User: How can a small binder grip a helical surface that mixes charged side chains with greasy ones? The target is deoxyribose-phosphate aldolase from Bacteroidota, and the binder is a 71-residue miniprotein.

Target sequence: MDLARLIDHTLLKPYCTLEEVKTICQQAIEHRFAAVCIPPFYVKDAAHVLEGKGVKTATVVGFPMGYSAVAAKVEEIKRAIDEGVDELDVVVNLCAVKSGNWNFVRNELESLTTACHMRGKTVKAIIETGVLTDGELLKMCDACAEFGVDFVKTSTGFNGQGVTPEVVSLLRQKLPEKIKIEASGGIRDRQFAEQLIGAAADRIGSSTGVAIVSG

Starting binder: RRVPEDSPLYRQLRRFLRIASRRFRERRRRRGRGGDSDRDRREKRRSLRRLFRLFFPGVSEEDFDAVWREI

A model of the two together, with the target as the first chain:
């Protein structure tokens, strides 16, 4: 199995420069990573660098907090698509989850999946597994399955503990087979990445993708 | 302030609702829910109206109703 083809090479620090974005794009091309994930501010630049190179451009929506208005997230999606993005990693509204407002969560997922899929783009729902109870995780899986997100992504990387193989296995068990899983948060070496893939992760989100594949 | 039925904008609204309606029905079928009850149709209309307002905020309720009746 070619581990590199499963890497979303990620640069999302809030103070990154264009030169840093170009560097991670070059690394992704050289190593044939699946995608580069960068701030919305740099989508046009990254899409330009990656054009025709076999590496997808990904960005984030409502990131990392998740509690912005649905209309604002839809606008972020529209603009990213206009600028050339391939994949959109949307953060669910965790305040709605913690309030038990599952109608809001469902309506939000409907709106965001529609915005992506109407333009033929991939949507990944970042559900922030590290802050969910088991019950909340199961309800979130049901909502994601209902609206057909392309991936469930475990973590923003900004809210505490990252992914575990146990949580990936549980997601695989509770999600329909067609919904893929991206493991993210705290993945720094090859051995751990391989454990997550063994637990059925389909993608690995990491800022240290070169170290992972070199190791 | 009705959108003319022969305008490019009206065609865009119609295409949007046709696609959204198809996606709504496909999602319901995959989960084993019925497709044609008055309750299901009312729920679909409510969902599509919410999406329409998010995607076309300047378009009137009357224009939504006109396109909805065609679909």
């Amino acid at each position: 199995m070619d581990l590199a083809r499963l890497i979303d090479h990620t640069l999302l620090k809030p103070y990154c420069t264009l030169e840093e974005v170009k560097t991670i794009c070059q690394q992704a091309i050289e190593h044939r990573f699946a995608a580069v994930c960068i701030p919305p501010f740099y989508v046009k630049d990254a899409a330009h660098v990656l054009e025709g190179k076999g590496v997808k451009t990904a960005t984030v929506v409502g990131f990392p907090m998740g509690y912005s208005a649905v209309a604002a997230k839809v606008e972020e999606i529209k603009r990213a698509i206009d600028e050339g993005v391939d994949e959109l990693d949307v953060v669910v509204n965790l305040c709605a989850v913690k309030s038990g407002n599952w109608n809001f969560v469902r309506n939000e997922l409907e709106s965001l999946t529609t915005a992506c899929h109407m333009r033929g783009k991939t949507v990944k729902a970042i559900i922030e597994t590290g802050v969910l109870t088991d019950g909340e995780l199961l309800k979130m899986c049901d909502a994601c399955a209902e609206f057909g997100v392309d991936f469930v992504k475990t973590s923003t990387g900004f809210n505490g503990q990252g992914v575990t193989p146990e949580v990936v296995s549980l997601l695989r068990q509770k999600l329909p087979e067609k919904i893929k899983i991206e493991a993210s948060g705290g993945i720094r070496d090859r051995q751990f990445a391989e454990q997550l893939i063994g637990a059925a992760a389909d993608r690995i989100g990491s800022s240290t993708g070169v170290a992972i594949v070199s190791g | 302030r009705r959108v003319p039925e022969d305008s490019p904008l009206y065609r865009q609204l119609r295409r949007f609702l046709r696609i959204a309606s198809r996606r709504f029905r496909e999602r319901r079928r995959r989960r084993g829910r019925g497709g044609d009850s008055d309750r299901d149709r009312r729920e679909k209309r409510r969902s599509l109206r919410r999406l329409f307002r998010l995607f076309f905020p300047g378009v009137s309720e009357e224009d939504f109703d006109a396109v909805w009746r065609e679909i």

Advisor: It has to cover nonpolar groups without stranding polar ones away from water. Initially, its first helix meets the target's His117, Met118, Glu146 and Phe147, its second runs past Ala71, Val74 and Thr114, and both reach Glu110. All structures and outcomes here are computed predictions, untested by experiment. Each mutant is made from, and compared with, the incumbent, the best binder so far.

User: Is binding preserved, improved or reduced by p.Leu54Ala in the binder's second helix?

Advisor: Reduced, the prediction says. Leu54 rests against target Ala71, and alanine may leave a gap there. The mutant has no reliable docking arrangement, so the starting binder stays.

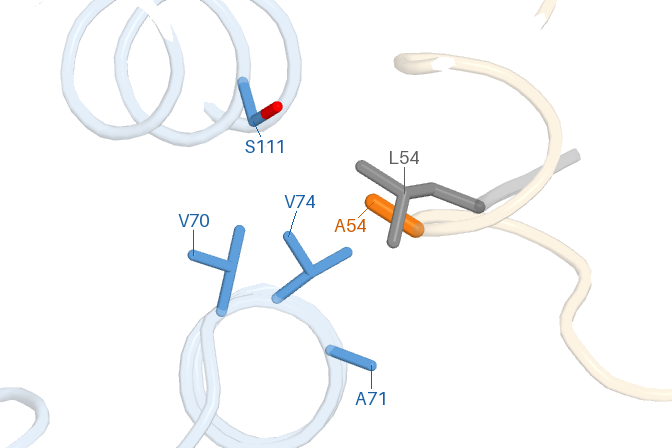
Binder p.Leu54Ala near target Val70, Ala71, Val74 and Ser111, with the old side chain gray, the new one orange and target residues blue. Here and below, any dashes link polar atoms that lie close in one sampled model; the text follows the consensus of the predictions, so the two can differ.

User: After p.Phe16Trp with p.Leu51Thr, does it bind more or less avidly?

Advisor: Far less avidly, the modelling suggests. Binder Phe16 covers target Met118, while Leu51 lies against target Glu110 and Ser111. Tryptophan may crowd and threonine may fall short, but without a credible pose neither can be singled out.

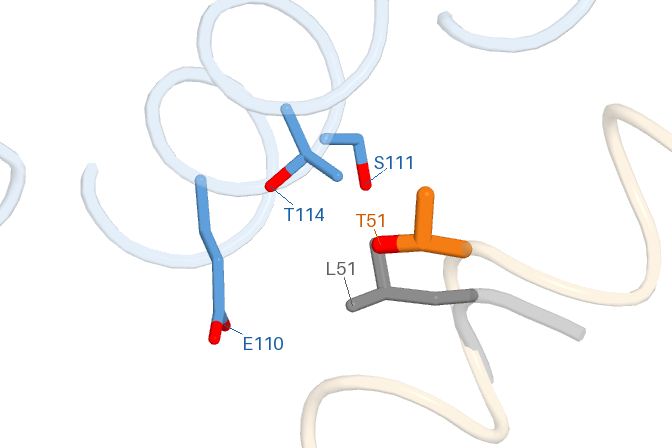
Binder p.Leu51Thr beside target Glu110, Ser111 and Thr114.

User: What is your verdict on p.Phe24Leu with p.Phe55Ser?

Advisor: Very unfavourable; predicted binding falls sharply. Binder Phe24 only grazes target Glu110, whereas Phe55 nestles among target Val74, Lys78, Thr114 and Ala115. Placement becomes uncertain. Swapping that well-packed ring for a small polar group is the likelier cause, though unproven.

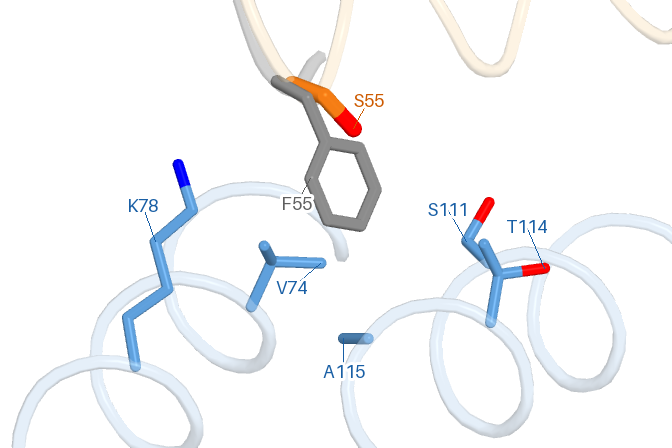
Binder p.Phe55Ser, laid onto the earlier pose, among target Val74, Lys78, Thr114 and Ala115.

User: What consequence does p.Phe16Tyr with p.Leu54Ile have?

Advisor: Computed binding becomes much weaker. The binder gains a hydroxyl on the ring that meets target Met118, and different branching opposite target Ala71. Either could disturb the fit; no dependable complex emerges to show which.

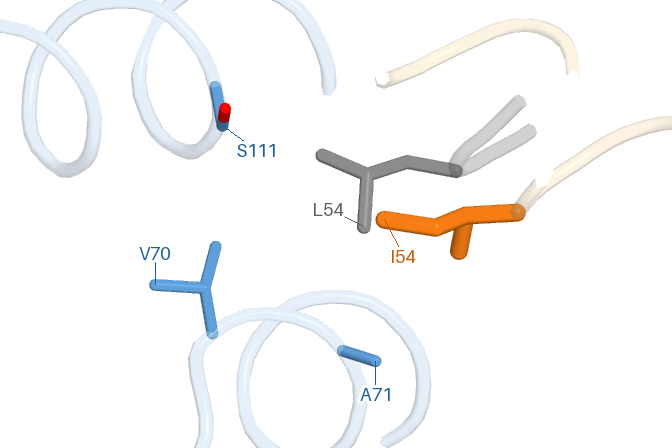
Binder p.Leu54Ile, overlaid on the earlier pose, near target Val70, Ala71 and Ser111.

User: Is p.Arg27Ile with p.Leu54Ile a downgrade?

Advisor: No, a lateral move in the prediction, so the incumbent stays. Binder position 27 gives up its salt bridge to target Glu110 and its contact with Glu146, but still touches Phe147. Ile54 reaches target Val74 as well as Ala71, perhaps compensating. Isoleucine can evidently fit here, which casts suspicion on the previous mutant's tyrosine.

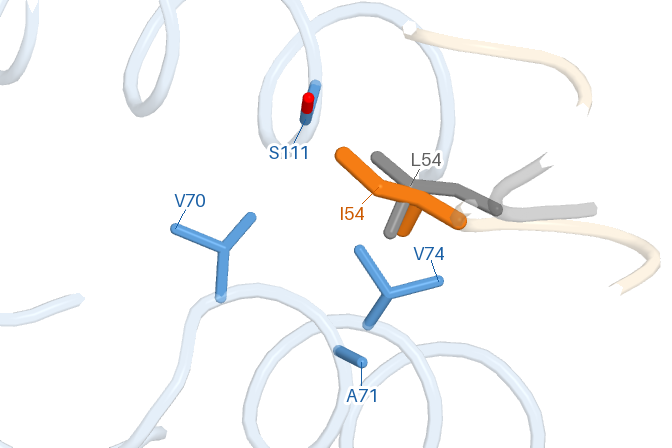
Binder p.Leu54Ile facing target Val70, Ala71, Val74 and Ser111.

User: Does p.Arg50Asn preserve, improve or reduce binding?

Advisor: It greatly reduces predicted binding. From the second helix, Arg50 hydrogen-bonds to target Asn107 and forms a salt bridge with Glu110. Asparagine, short and neutral, probably cannot do that job, and no convincing pose remains.

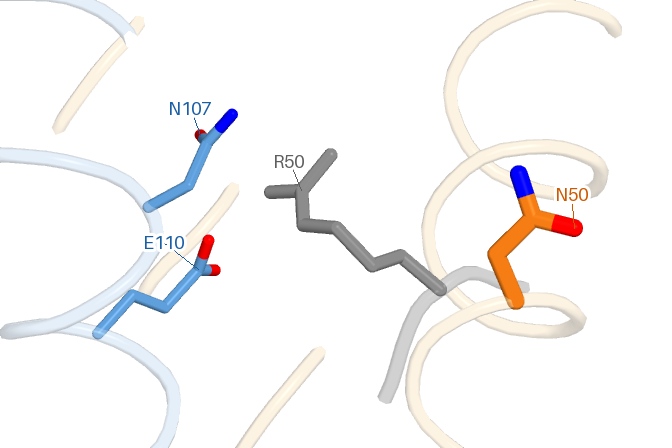
Binder p.Arg50Asn opposite target Asn107 and Glu110.

User: Is binding more or less avid with p.Arg27Glu and p.Leu51His?

Advisor: Much less avid, it seems from the model. Glutamate puts negative charge where binder Arg27 meets target Glu110 and Glu146, while histidine brings a rigid ring toward Glu110 and Ser111. Repulsion and poor fit are both plausible, but the docking is too uncertain to separate them.

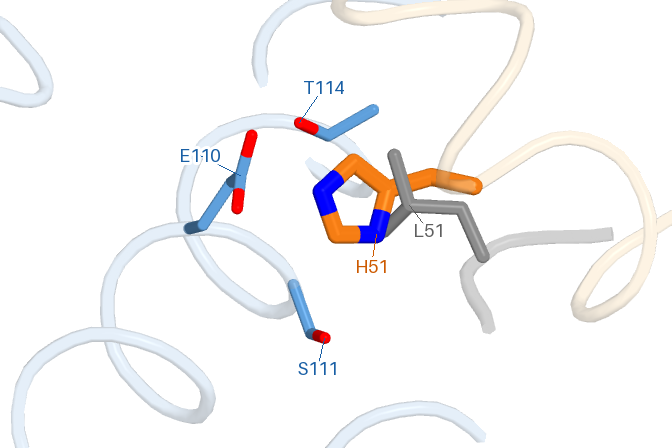
Binder p.Leu51His near target Glu110, Ser111 and Thr114.

User: How would you judge p.Ile19Phe, in the first helix?

Advisor: Very favourable; predicted binding rises greatly. Isoleucine touches only target Met118, whereas phenylalanine spreads across Thr114, His117 and Met118, probably burying more surface. Binder Arg23 also gains a hydrogen bond to the backbone of target Phe147. This becomes the incumbent.

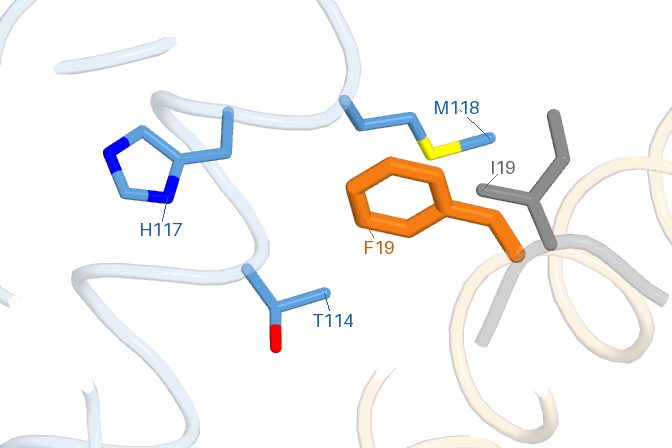
Binder p.Ile19Phe against target Thr114, His117 and Met118.

User: What does p.Leu54Ala do in this background?

Advisor: Modelled binding becomes far weaker. Leu54 now contacts target Val70 as well as Ala71, and trimming it leaves no trustworthy pose. This version of the binder appears to depend on that packing.

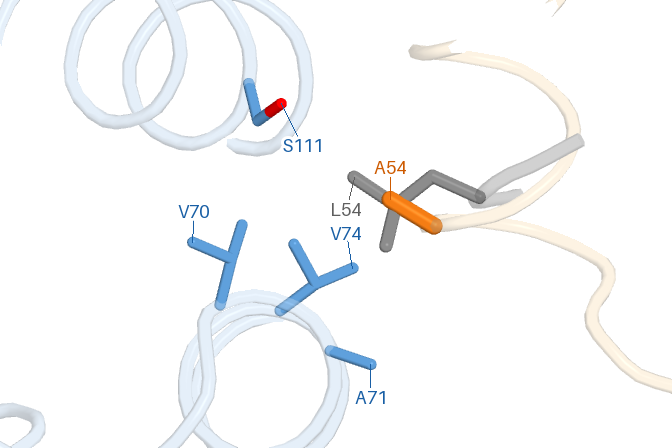
Binder p.Leu54Ala opposite target Val70, Ala71, Val74 and Ser111.

User: Should p.Leu13Met with p.Val59Ala count as a downgrade?

Advisor: No, a predicted upgrade, and both are carried forward. Neither position 13, in the first helix, nor position 59, in a loop, touches the target steadily before or after. The contacts do not explain the gain.

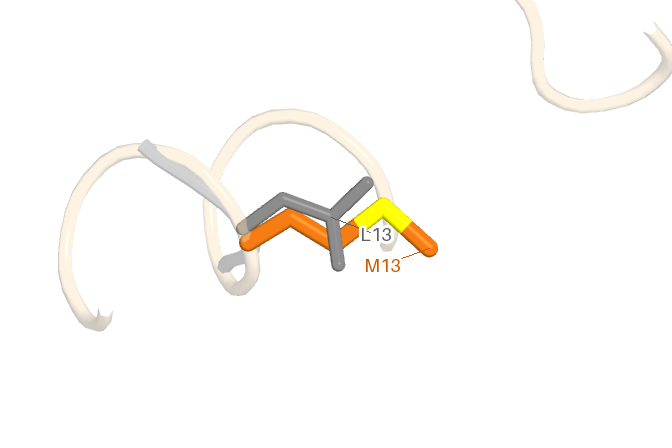
Binder p.Leu13Met, with no target residue close enough to draw.

User: Is binding preserved, improved or reduced following p.Phe55Arg?

Advisor: Greatly reduced in the prediction, with no settled binding position. Arginine brings positive charge into the largely nonpolar patch around target Val74 and Ala115, right beside Lys78. Together with the serine mutant, this suggests that the spot prefers a bulky hydrophobic group.

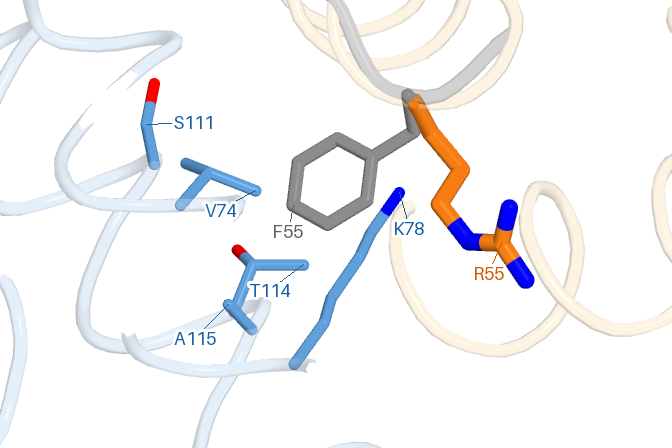
Binder p.Phe55Arg, superposed on the earlier pose, among target Val74, Lys78, Thr114 and Ala115.

User: After p.Leu51Gln, does it bind more or less avidly?

Advisor: More avidly, by prediction, making this the incumbent. Glutamine keeps leucine's packing against target Glu110 and Ser111 and adds hydrogen bonds to Glu110 and Thr114. Its flexible reach and amide tip seem to suit this polar spot. Nearby, binder Phe55 loses contact with target Val74, but its backbone hydrogen-bonds to Lys78.

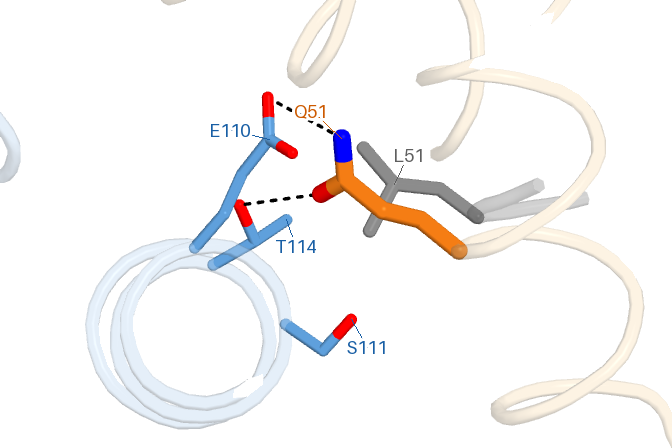
Binder p.Leu51Gln beside target Glu110, Ser111 and Thr114.

User: What verdict would you give p.Phe16Tyr with p.Arg31His?

Advisor: Unfavourable; computed binding goes down. Tyr16 keeps phenylalanine's contacts with target Thr114 and Met118, and His31 still touches target Glu146. Binder Arg27 loses packing against target Glu110, while Arg23 gains some against Thr114. A poorly accommodated hydroxyl or less positive charge near Glu146 could matter, but these small shifts settle nothing.

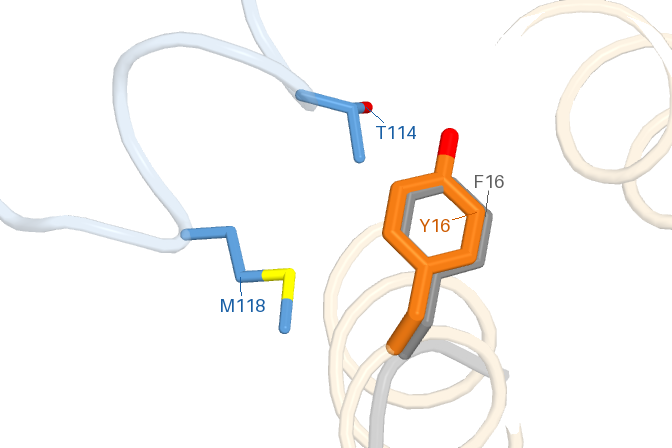
Binder p.Phe16Tyr over target Thr114 and Met118.

User: What follows from p.Arg27Lys with p.Arg50His?

Advisor: Predicted binding becomes much weaker. Both binder arginines form salt bridges with target Glu110, and neither replacement does. Lys27 merely brushes target Glu146 and Phe147; His50 loses Asn107 and only skims Ser111. Since an earlier mutant tolerates isoleucine at 27, position 50 is the stronger suspect.

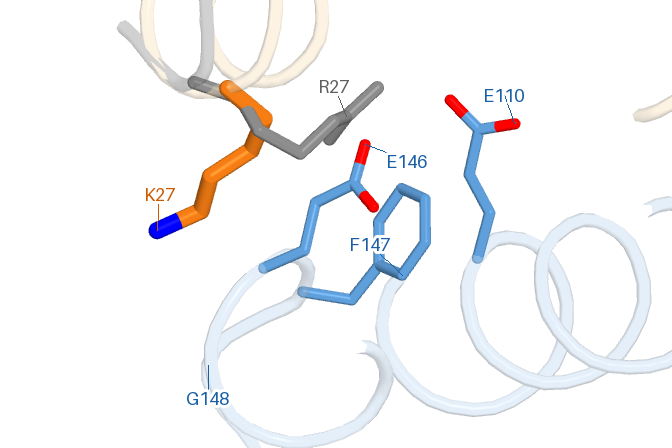
Binder p.Arg27Lys near target Glu110, Glu146 and Phe147.

User: Is p.Lys44Leu a step down from the incumbent?

Advisor: No, the model sees essentially a sideways step, and it is not kept. Neither side chain at this second-helix position makes lasting contact with the target, which fits the lack of effect.

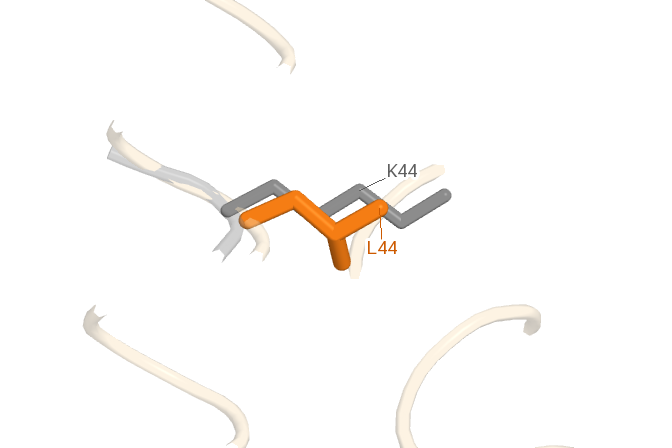
Binder p.Lys44Leu, with no target residue near enough to show.

User: Does p.Gln51Gly preserve, improve or reduce binding?

Advisor: It sharply reduces predicted binding. Glycine gives up the hydrogen bonds to target Glu110 and Thr114 and scarcely reaches Ser111. It probably leaves a hollow, and may also loosen the binder's helix.

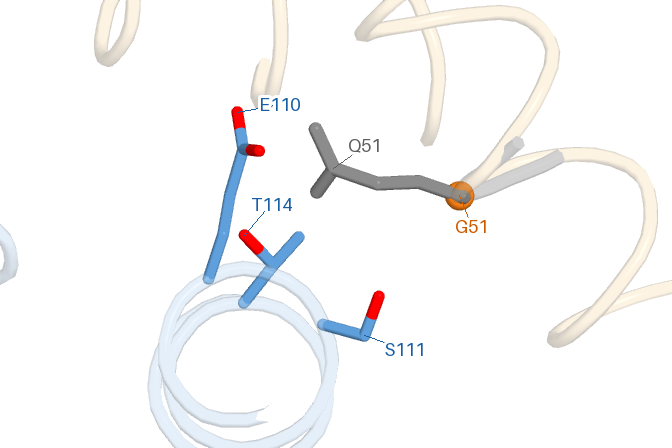
Binder p.Gln51Gly facing target Glu110, Ser111 and Thr114.

User: With p.Phe16Leu and p.Leu54Ala, is binding more or less avid?

Advisor: More avid, the model suggests, and both are kept. Leu16 retains target Met118 but loses Thr114, and Ala54 only brushes target Val70, Ala71, Val74 and Ser111. Binder Phe55 gains packing against target Val74 and Thr114, while Arg23 loses a hydrogen bond to Thr113. Smaller side chains may let the helices settle differently. Alanine alone fares badly in earlier backgrounds, so its effect seems to depend on context, perhaps Leu16 or Gln51; neither replacement earns sole credit.

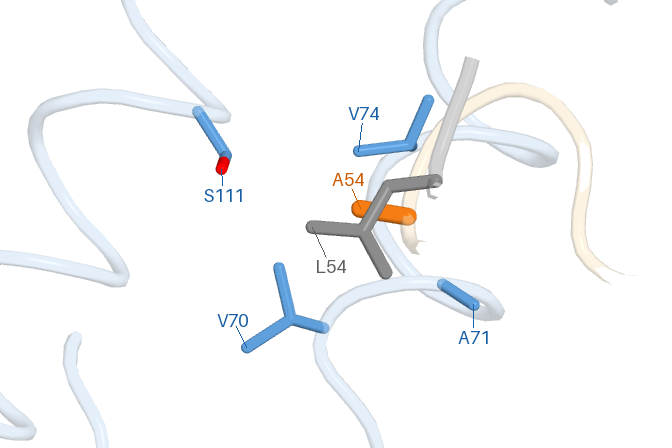
Binder p.Leu54Ala alongside target Val70, Ala71, Val74 and Ser111.

User: And your verdict on p.Ser47Trp?

Advisor: Very unfavourable; expected binding drops steeply. Binder Ser47, in the second helix, hydrogen-bonds to target Glu110. Tryptophan removes that hydroxyl and probably crowds the surrounding polar network, and the complex can no longer be placed reliably.

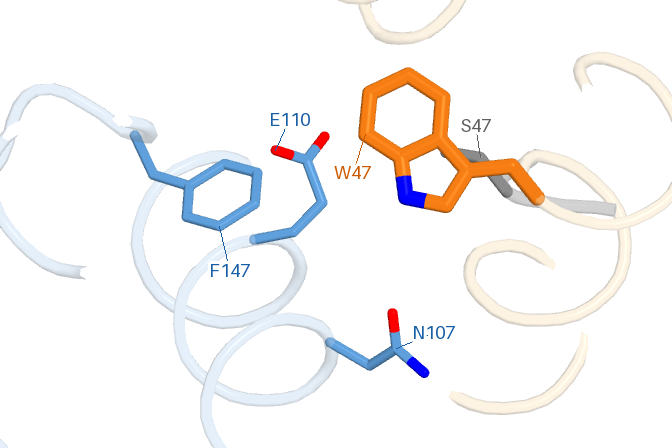
Binder p.Ser47Trp near target Asn107, Glu110 and Phe147.

User: Which design comes out best, and what does this target want?

Advisor: The best carries p.Leu13Met, p.Phe16Leu, p.Ile19Phe, p.Leu51Gln, p.Leu54Ala and p.Val59Ala. It is predicted to bind far better than the start, with a confidently modelled interface.

Final binder: RRVPEDSPLYRQMRRLLRFASRRFRERRRRRGRGGDSDRDRREKRRSLRRQFRAFFPGASEEDFDAVWREI

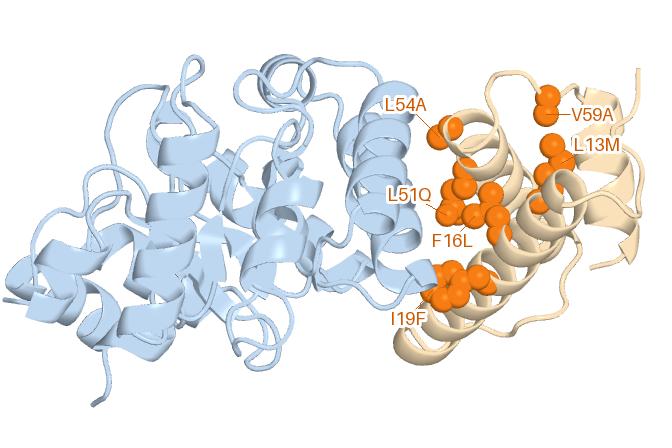
The final complex, with the target pale blue, the binder pale orange and side chains that differ from the start as orange spheres.

The predictions favor hydrophobic anchors on either side of a polar network. Binder Phe19 covers target Thr114, His117 and Met118, with Leu16 also on Met118, while binder Phe55 fills the patch formed by target Val74, Lys78, Thr114 and Ala115.

Target Glu110 is the hub of the network. It favors small, hydrogen-bonding serine at binder position 47, long, positively charged arginine at 50, which also reaches target Asn107, and glutamine at 51, which also engages target Thr114. Binder Arg27 joins in but looks more replaceable, and Arg23 hydrogen-bonds to target His117 and the Phe147 backbone.

The predictions argue against small polar or charged residues at binder position 55, bulk at 47, shortening 50 and glycine at 51. Larger rings at 16 and negative charge at 27 also look risky, though they appear only in paired replacements. Shrinking position 54 is favored only in combination, so judge it with the rest of the interface.